Engineer: The target is fatty acid binding protein 4: MCDHFVGTWKLLSSENFEDYMKELGVGFATRKMAGVAKPNVTISINGDVITIKTESTFKNTEVSFKLGEEFDETTADDRKTKNVITLDNGVLVQVQKWDGKETIIRRKVVDGNLVVECTMNNVSCKRTYEKA

The starting design is an 89-residue minibinder: EEFDEEDAEEIIDLLEEILQKKFNTMTPEKFLRFLDKLKDEVEELVKELRKDVDDDDEDLEELIDELETQFFELFWRFKKKMLAEKRHQ

The predicted pose of the binder on its target:
């Protein structure tokens, strides 16, 4: 059940995002620009298709997918990735793979906020969004 | 990780690329609002870069000052260009 993810979410806080981006291999200029951006995330559901749209001054991205089915994404930092997103106890779990590497992105709604936790190796960041 | 002249050039190049793409795709009103929002974020970027500068590192302080000047000139150039385009449309 994913209805509680639906809506537009505005960035409220960000923790350790710089170190996460370094671990991904993101270059200095891109990290600094992405680090100051205040993205809005819009999540919508149409049938069994989920769409996650991220909009900011730095970059706009959009993916549409079905749970459990692999899809392609070119990320904001220009990685060409293969992805599967599943639902695990109310948490959207995205496994993103490229060049033999893997990062895991977990999205959950806690106390009316969208909490996004990203992990690459042993480096994690947490970005919290409030309902717009 | 040490901030240098090449990093500053990369930031300016990335900003110009962002601005040119939006200039080509947005209405004048949307672009001018986008420019104001990006300007606010770039001011935050400059503040973040200055946090890591030792008080006695005059070369790095000068580099950040030059970067800030280049931001201002870049934003002014695009604003002036968009206002000229609006007048002719």
């Amino acid at each position: 059940m994913c209805d509680h993810f639906v809506g537009t979410w505005k960035l409220l806080s960000s923790e350790n995002f710089e170190d996460y981006m370094k671990e991904l291999g993101v270059g200095f200029a891109t990290r600094k620009m992405a680090g100051v951006a205040k993205p809005n995330v819009t999540i919508s559901i149409n049938g069994d298709v989920i769409t996650i749209k991220t909009e900011s001054t730095f970059k706009n991205t959009e993916v549409s997918f079905k749970l459990g089915e692999e899809f392609d994404e070119t990320t904001a930092d220009d990685r060409k990735t293969k992805n599967v997103i599943t639902l695990d106890n109310g948490v959207l779990v995205q496994v993103q793979k490229w060049d033999g590497k893997e990062t895991i992105i977990r999205r959950k709604v806690v106390d009316g906020n969208l909490v996004v936790e990203c992990t690459m190796n042993n480096v994690s960041c947490k970005r919290t969004y409030e309902k717009a | 990780e040490e901030f240098d002249e090449e990093d500053a050039e990369e930031i300016i190049d990335l900003l110009e690329e962002i601005l040119q793409k939006k200039f080509n795709t947005m209405t004048p009103e949307k672009f001018l609002r986008f420019l104001d929002k990006l300007k606010d974020e770039v001011e935050e970027l400059v503040k973040e870069l200055r946090k890591d500068v030792d008080d006695d590192d005059e070369d790095l302080e000068e580099l950040i000052d030059e970067l800030e000047t280049q931001f201002f000139e870049l934003f002014w150039r695009f604003k002036k260009k968009m206002l000229a385009e609006k007048r002719h449309q």

Where do they meet?

Analyst: Mainly at a helical patch of the target carrying Phe28, Ala29, Lys32, Met33 and Val36, and at its loop residues Lys38, Thr57 and Phe58. The binder covers these with two helices and its N-terminal loop. All structures and outcomes here come from computational prediction, so real binding may differ. Each mutant is compared with the current lead, initially the starting design, and its changes carry forward only if it improves on that lead.

Engineer: Take Glu1Asp, Ile18Tyr and Glu41Ile in the binder. Glu1 touches target Phe28 and pairs with Arg31, Ile18 touches target Phe58, and Glu41 hydrogen-bonds to target Thr57.

Analyst: Predicted affinity falls. Asp1 keeps the salt bridge but leaves target Phe28, and Tyr18 hydrogen-bonds to the target loop's backbone. Ile41 adds nonpolar contacts but cannot hydrogen-bond to target Thr57, which may contribute to the loss.

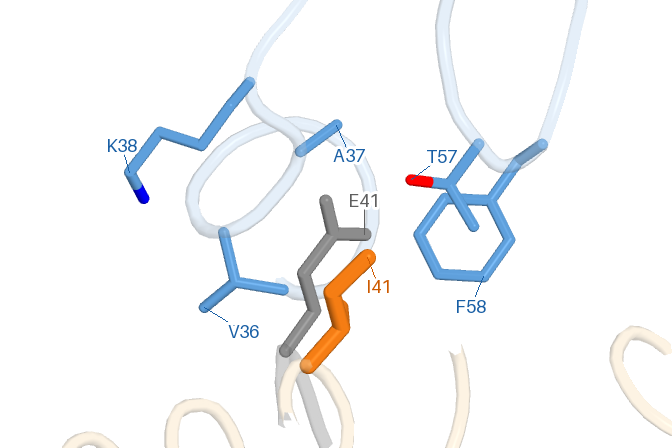
Glu41Ile near target Val36, Thr57 and Phe58, with the old side chain gray, the new one orange and target residues blue. In every panel, a dashed line is a polar contact in that particular model; some don't hold up in repeat predictions, and the text doesn't count them.

Engineer: What about Leu14Met, Ile18Trp and Leu38Asn? Leu14 lies against target Ala29 and Met33, Ile18 meets Phe58, and Leu38 grazes Met33 and Thr57.

Analyst: Predicted binding is much weaker. Met14 adds target Thr30, and Trp18 and Asn38 hydrogen-bond to the target loop, but binder Phe34 and Lys37 lose Thr57. The new bonds may not repay the disturbed packing.

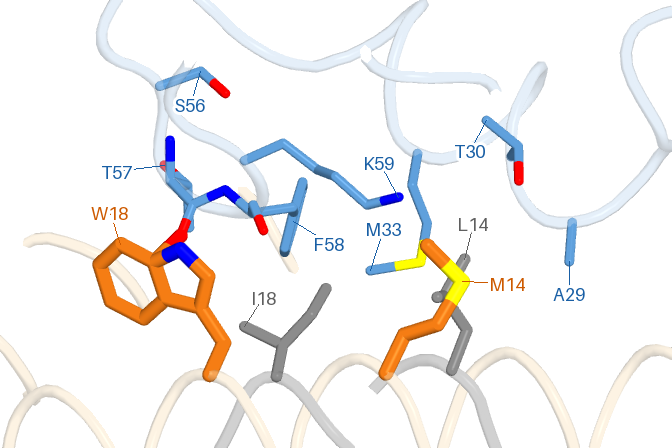
Ile18Trp and Leu14Met beside target Ala29, Met33, Thr57 and Phe58.

Engineer: And Asp7Tyr, where the aspartate rests against target Phe28?

Analyst: Predicted affinity is about the same. Tyr7 still touches that ring, while binder Leu49 loses it. An aromatic partner here seems to offer no net gain.

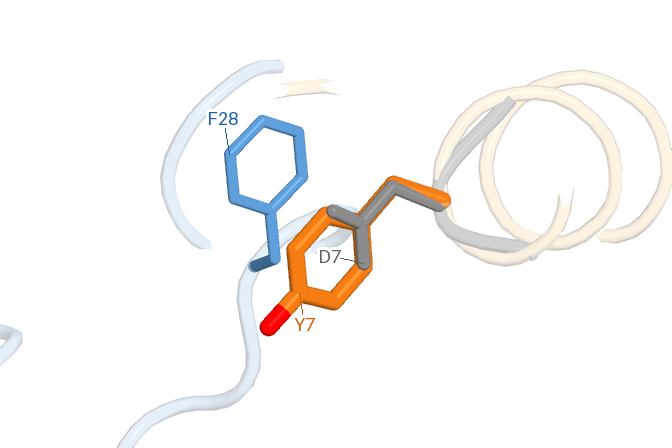
Asp7Tyr beside target Phe28.

Engineer: How about Phe3Thr, Glu10Asp and Glu44Leu? Phe3 touches target Phe28, Glu10 skims Ala29, and Glu44 meets Val36 and forms a salt bridge with Lys38.

Analyst: This is a far poorer predicted binder. It cannot be placed reliably on the target, so its contacts are unknown. Removing an aromatic ring and a charge pair together is a plausible cause.

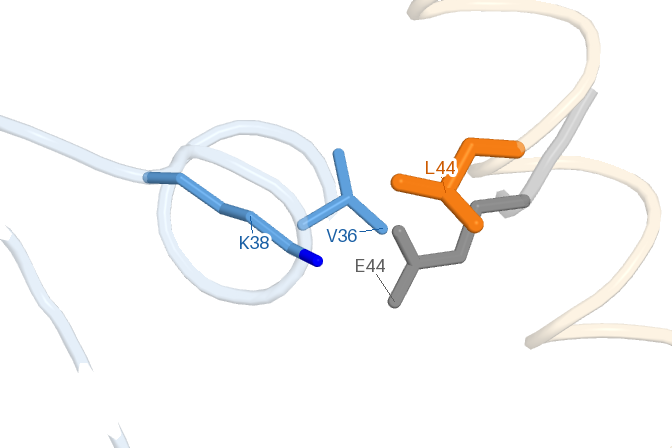
Glu44Leu with target Val36 and Lys38.

Engineer: Consider Glu1Ala, Glu41Lys and Leu45Asp. Glu1 pairs with target Arg31, Glu41 bonds to Thr57, and Leu45 sits against Lys32, Met33 and Val36.

Analyst: Predicted affinity falls sharply, again with no dependable bound arrangement. Lys41 could repel target Lys38, and Asp45 would put a charge against a largely nonpolar surface, but their effects cannot be separated.

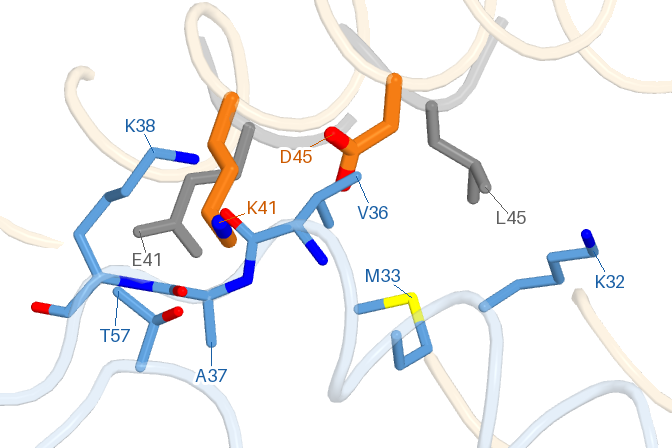
Glu41Lys and Leu45Asp, overlaid on the earlier design's pose, near target Met33, Val36, Lys38 and Thr57.

Engineer: What do Ile11Glu, Leu14Phe and Leu38Met do? Ile11 touches target Phe28 and Ala29, Leu14 touches Ala29 and Met33, and Leu38 grazes Met33 and Thr57.

Analyst: They are predicted to weaken binding greatly. Glu11 and Phe14 keep the old partners, Phe14 adds target Thr30, and Met38 rests on Thr57. Burying a carboxylate at position 11 or crowding position 14 may be costly.

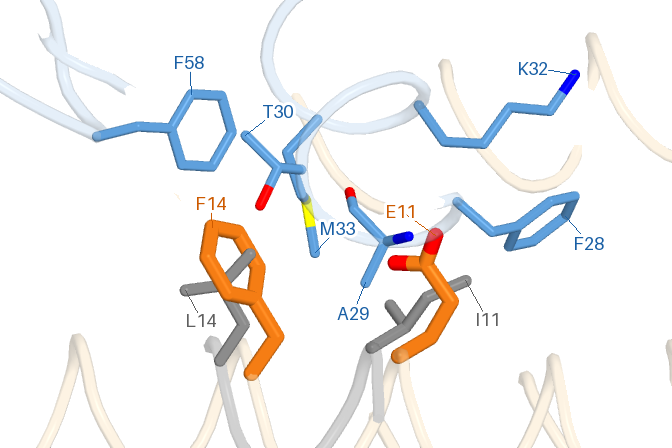
Leu14Phe and Ile11Glu near target Phe28, Ala29, Thr30 and Met33.

Engineer: And Phe3Ile, Asp7Glu and Glu41Asp? Phe3 and Asp7 both touch target Phe28, while Glu41 bonds to Thr57.

Analyst: Predicted affinity rises, and this mutant becomes the current lead. Ile3 and Glu7 stay on target Phe28. The shorter Asp41 keeps the hydrogen bond, touches target Val36 and pairs with Lys38, while binder Glu1 gains salt bridges to target Lys22 and Lys32. Better charge pairing may help, though no single change can take the credit.

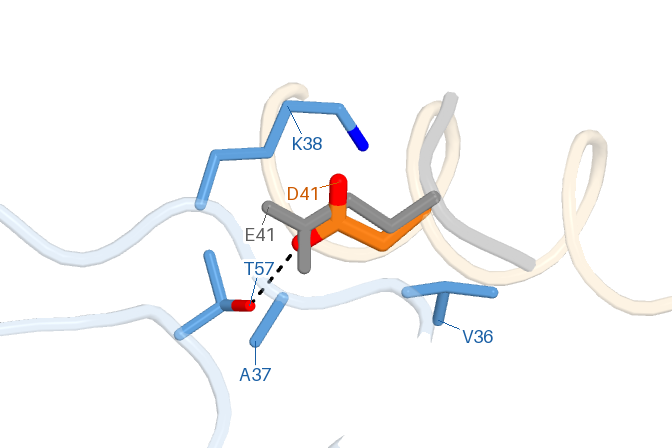
Glu41Asp beside target Val36, Lys38 and Thr57.

Engineer: What about Lys22Arg in the binder? That lysine only brushes target Asn60.

Analyst: Predicted binding is stronger, making this the current lead. Arg22 hydrogen-bonds to the backbone of target Ser56 and Thr57, and among other shifts, binder Leu15 and Leu38 settle against Phe58. Arginine's several hydrogen-bond donors probably suit the backbone carbonyls there.

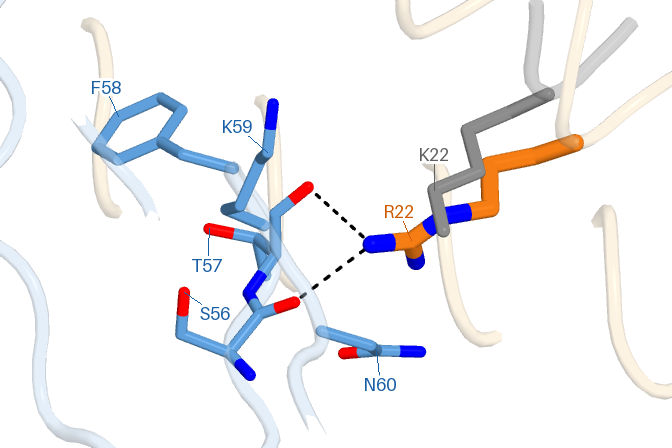
Lys22Arg beside target Ser56, Thr57 and Asn60.

Engineer: Then Arg22Leu, replacing the side chain that bonds to target Ser56 and Thr57?

Analyst: That is a much poorer predicted binder. Leu22 makes no lasting target contact, and binder Leu15 and Leu38 leave target Phe58. This supports the idea that arginine anchors the loop.

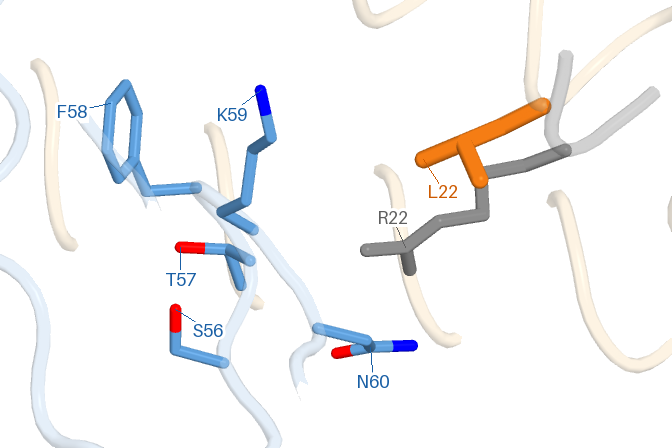
Arg22Leu near target Ser56, Thr57 and Phe58.

Engineer: Take Ile18Thr, Lys37Ile and Leu45Ile. Ile18 touches target Phe58, Lys37 skims Thr57, and Leu45 meets Lys32 and Val36.

Analyst: Predicted binding is weaker. Thr18 makes only glancing contacts, Ile37 rests on target Thr57, and Ile45 adds Met33. Binder Leu15 loses target Met33 and Phe58, suggesting a less favorable seating of the helices.

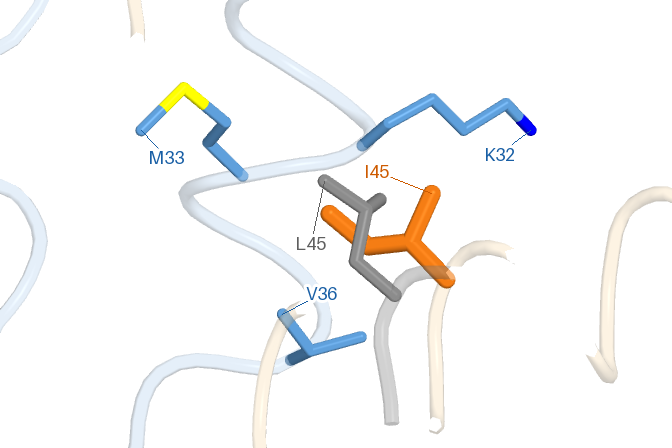
Leu45Ile in the combined mutant, with target Lys32, Met33 and Val36.

Engineer: What does Leu45Ile do alone, at that contact with target Lys32 and Val36?

Analyst: It is predicted to weaken binding. Ile45 again adds target Met33, while binder Leu15 loses the same partners. Branching nearer the backbone may alter the fit, so hydrophobicity alone seems insufficient.

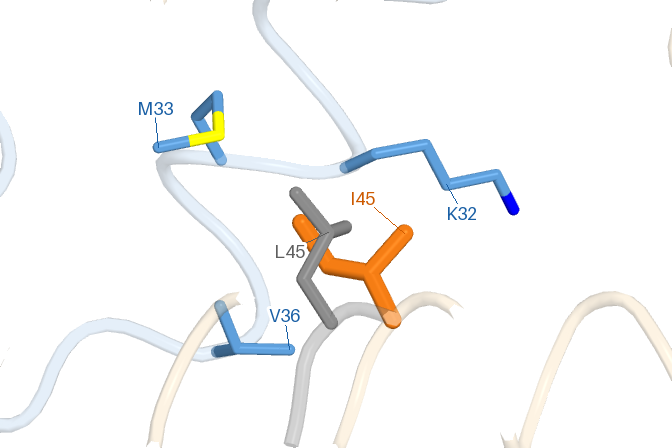
Leu45Ile alone, with target Lys32, Met33 and Val36.

Engineer: And Lys21Arg, where the lysine has no persistent target contact?

Analyst: Predicted binding is essentially unchanged. Arg21 finds no steady partner either, as might be expected when a charge is preserved outside the interface.

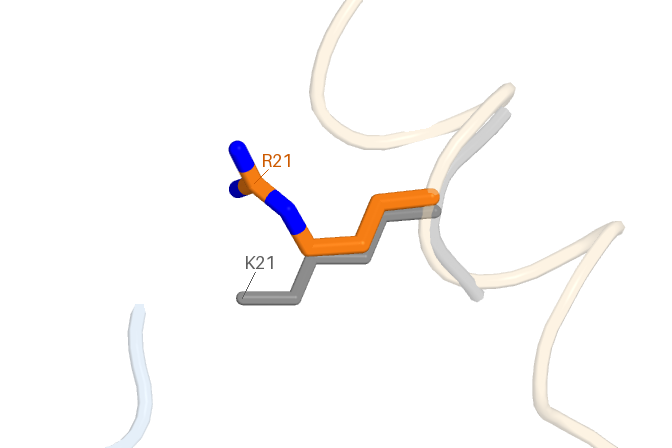
Lys21Arg, with no target residue near enough to draw.

Engineer: How does Ile18Thr fare alone, given that isoleucine touches target Phe58?

Analyst: Predicted affinity holds roughly level, so the current lead keeps Ile18. Thr18 hydrogen-bonds to the backbone of target Phe58, perhaps compensating for the lost packing.

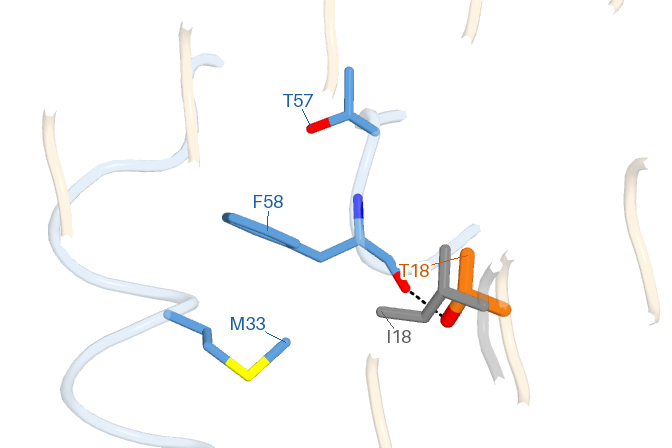
Ile18Thr near target Met33, Thr57 and Phe58.

Engineer: Consider Arg22Ala, Glu44Arg and Leu45Ala. Arg22 bonds to the target backbone, Glu44 pairs with target Lys38, and Leu45 touches Lys32 and Val36.

Analyst: Predicted affinity falls. Ala22 loses the backbone bonds, and Ala45 retains only target Val36. Arg44 bonds to that valine's backbone but brings positive charge close to target Lys38. Any of these changes could contribute.

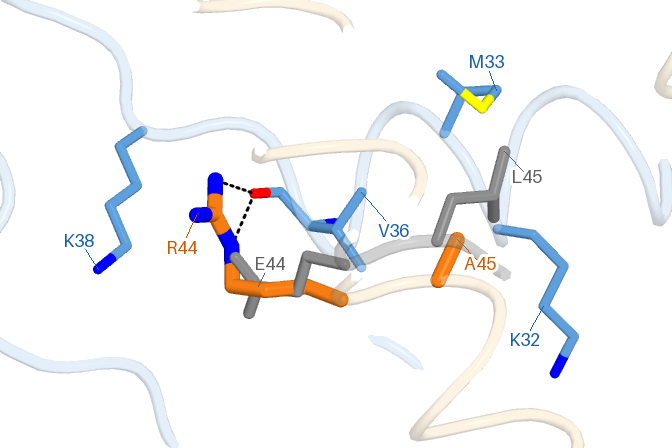
Glu44Arg and Leu45Ala near target Lys32, Val36 and Lys38.

Engineer: What about Ile11Leu, Leu15Phe and Leu45Tyr? Ile11 touches target Ala29, Leu15 spans Met33 and Phe58, and Leu45 meets Lys32 and Val36.

Analyst: Predicted binding is far weaker. Leu11 gains contacts and Tyr45 keeps the old ones, but binder positions 15, 38 and 41 all lose target Phe58. The larger rings may prevent a close fit.

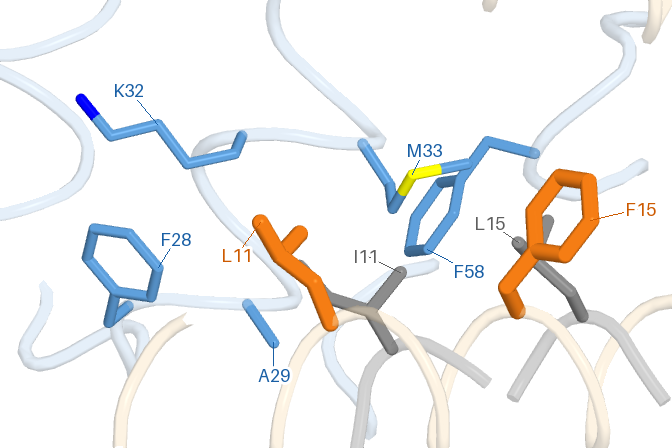
Ile11Leu and Leu15Phe near target Phe28, Ala29, Met33 and Phe58.

Engineer: And Phe34Val, where the ring lies against target Thr57?

Analyst: This mutant is a poorer predicted binder. Val34 still touches Thr57, but the first helix's contacts shift, with binder Leu15 leaving target Met33 and Phe58. The larger side chain may help support that packing.

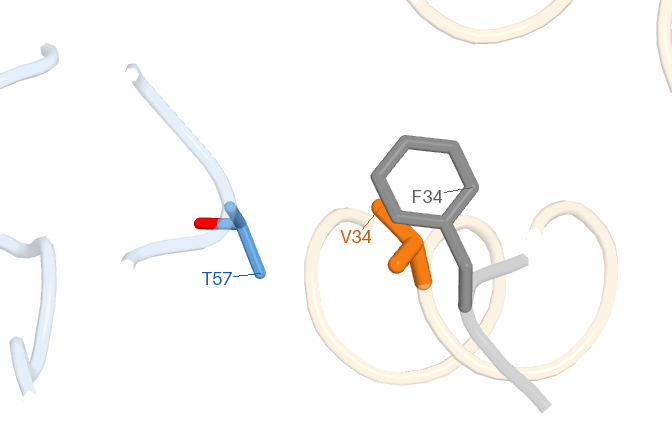
Phe34Val beside target Thr57.

Engineer: Take Glu1Val, Leu38Asn and Leu49Tyr. Glu1 pairs with target Lys22 and Arg31, Leu38 touches Phe58, and Leu49 meets Phe28 and Lys32.

Analyst: Together they are predicted to weaken binding. Val1 has no stable partner, Asn38 touches target Thr57 instead of Phe58, and Tyr49 only grazes the leucine's partners. Lost salt bridges and looser packing could both matter.

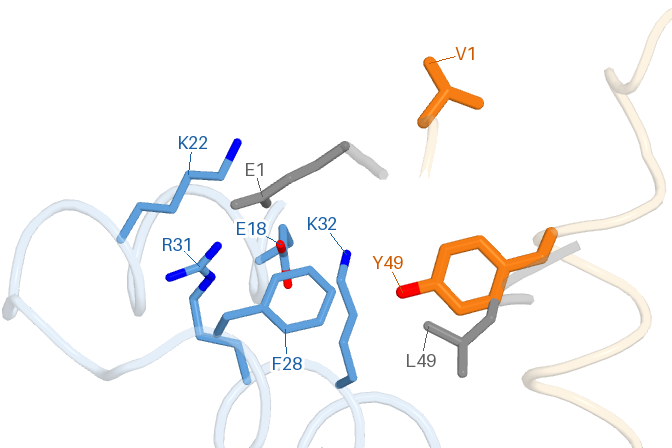
Glu1Val and Leu49Tyr near target Lys22, Phe28, Arg31 and Lys32.

Engineer: What does Leu14Phe do alone? The leucine now touches target Met33.

Analyst: Predicted affinity falls. Phe14 keeps target Met33 and adds Phe58, so the contacts do not explain the loss.

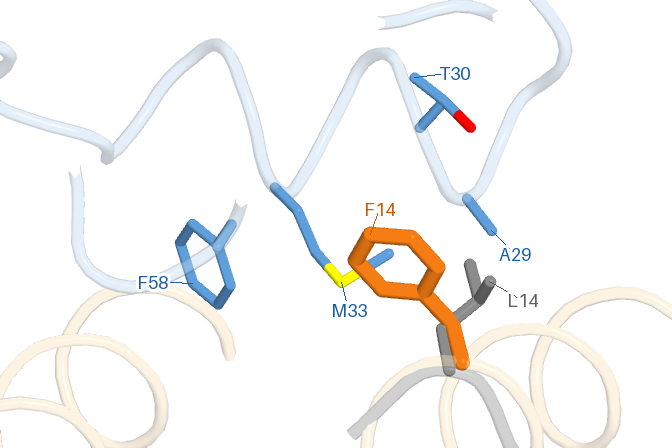
Leu14Phe near target Met33 and Phe58.

Engineer: How about Lys37Met, Leu38Arg and Leu45Met? Lys37 skims target Thr57, Leu38 touches Phe58, and Leu45 meets Lys32 and Val36.

Analyst: The result is a much poorer predicted binder. Met37 has no steady contact, and Met45 trades target Val36 for Met33. Arg38 hydrogen-bonds to target Thr57 while binder Asp41 loses its own bond there, and both lose Phe58. Arginine may be disrupting the fit around this loop.

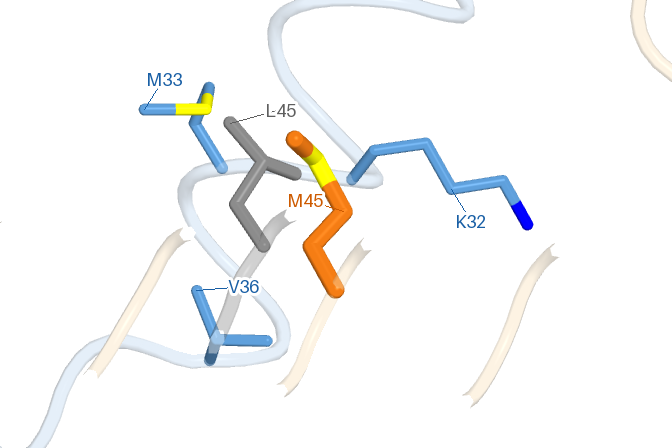
Leu45Met beside target Lys32, Met33 and Val36.

Engineer: Which design comes out best overall?

Analyst: The one carrying Phe3Ile, Asp7Glu, Lys22Arg and Glu41Asp, a better predicted binder than the start, with a confidently modelled interface: EEIDEEEAEEIIDLLEEILQKRFNTMTPEKFLRFLDKLKDDVEELVKELRKDVDDDDEDLEELIDELETQFFELFWRFKKKMLAEKRHQ

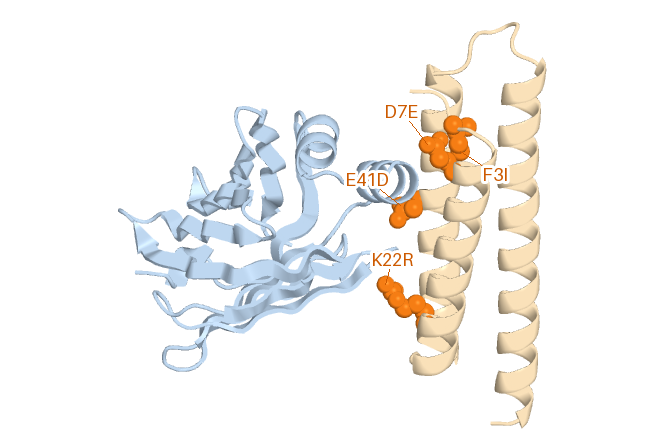
The final complex, with the target pale blue, the binder pale orange and side chains that differ from the start as orange spheres.

Engineer: So what does this target want from a binder?

Analyst: The predictions favor closely fitted aliphatic side chains bordered by specific polar contacts. The clearest polar preference is binder Arg22, donating hydrogen bonds to the backbone of target Ser56 and Thr57. The favored design also has acids at positions 1, 41 and 44, meeting target Lys22 and Arg31, Thr57, and Lys38 respectively, although none is changed in isolation.

For packing, they favor binder Leu14 on target Met33, Leu45 on Lys32 and Val36, and Phe34 on Thr57, each supported by a single change. With less direct support, binder Leu15 and Leu38 hold target Phe58, Ile11 covers Ala29, and Ile3 and Leu49 cover Phe28. Binder positions 7, 18 and 21 tolerate tyrosine, threonine and arginine respectively, without predicted gain.

The predictions argue against removing Arg22, shrinking Phe34, or putting phenylalanine at 14 or isoleucine at 45. The combined mutants also suggest avoiding charged or polar residues at 11, 38 and 45, rings at 15 and 45, and positive charge near target Lys38. Extra contacts alone do not ensure stronger predicted binding.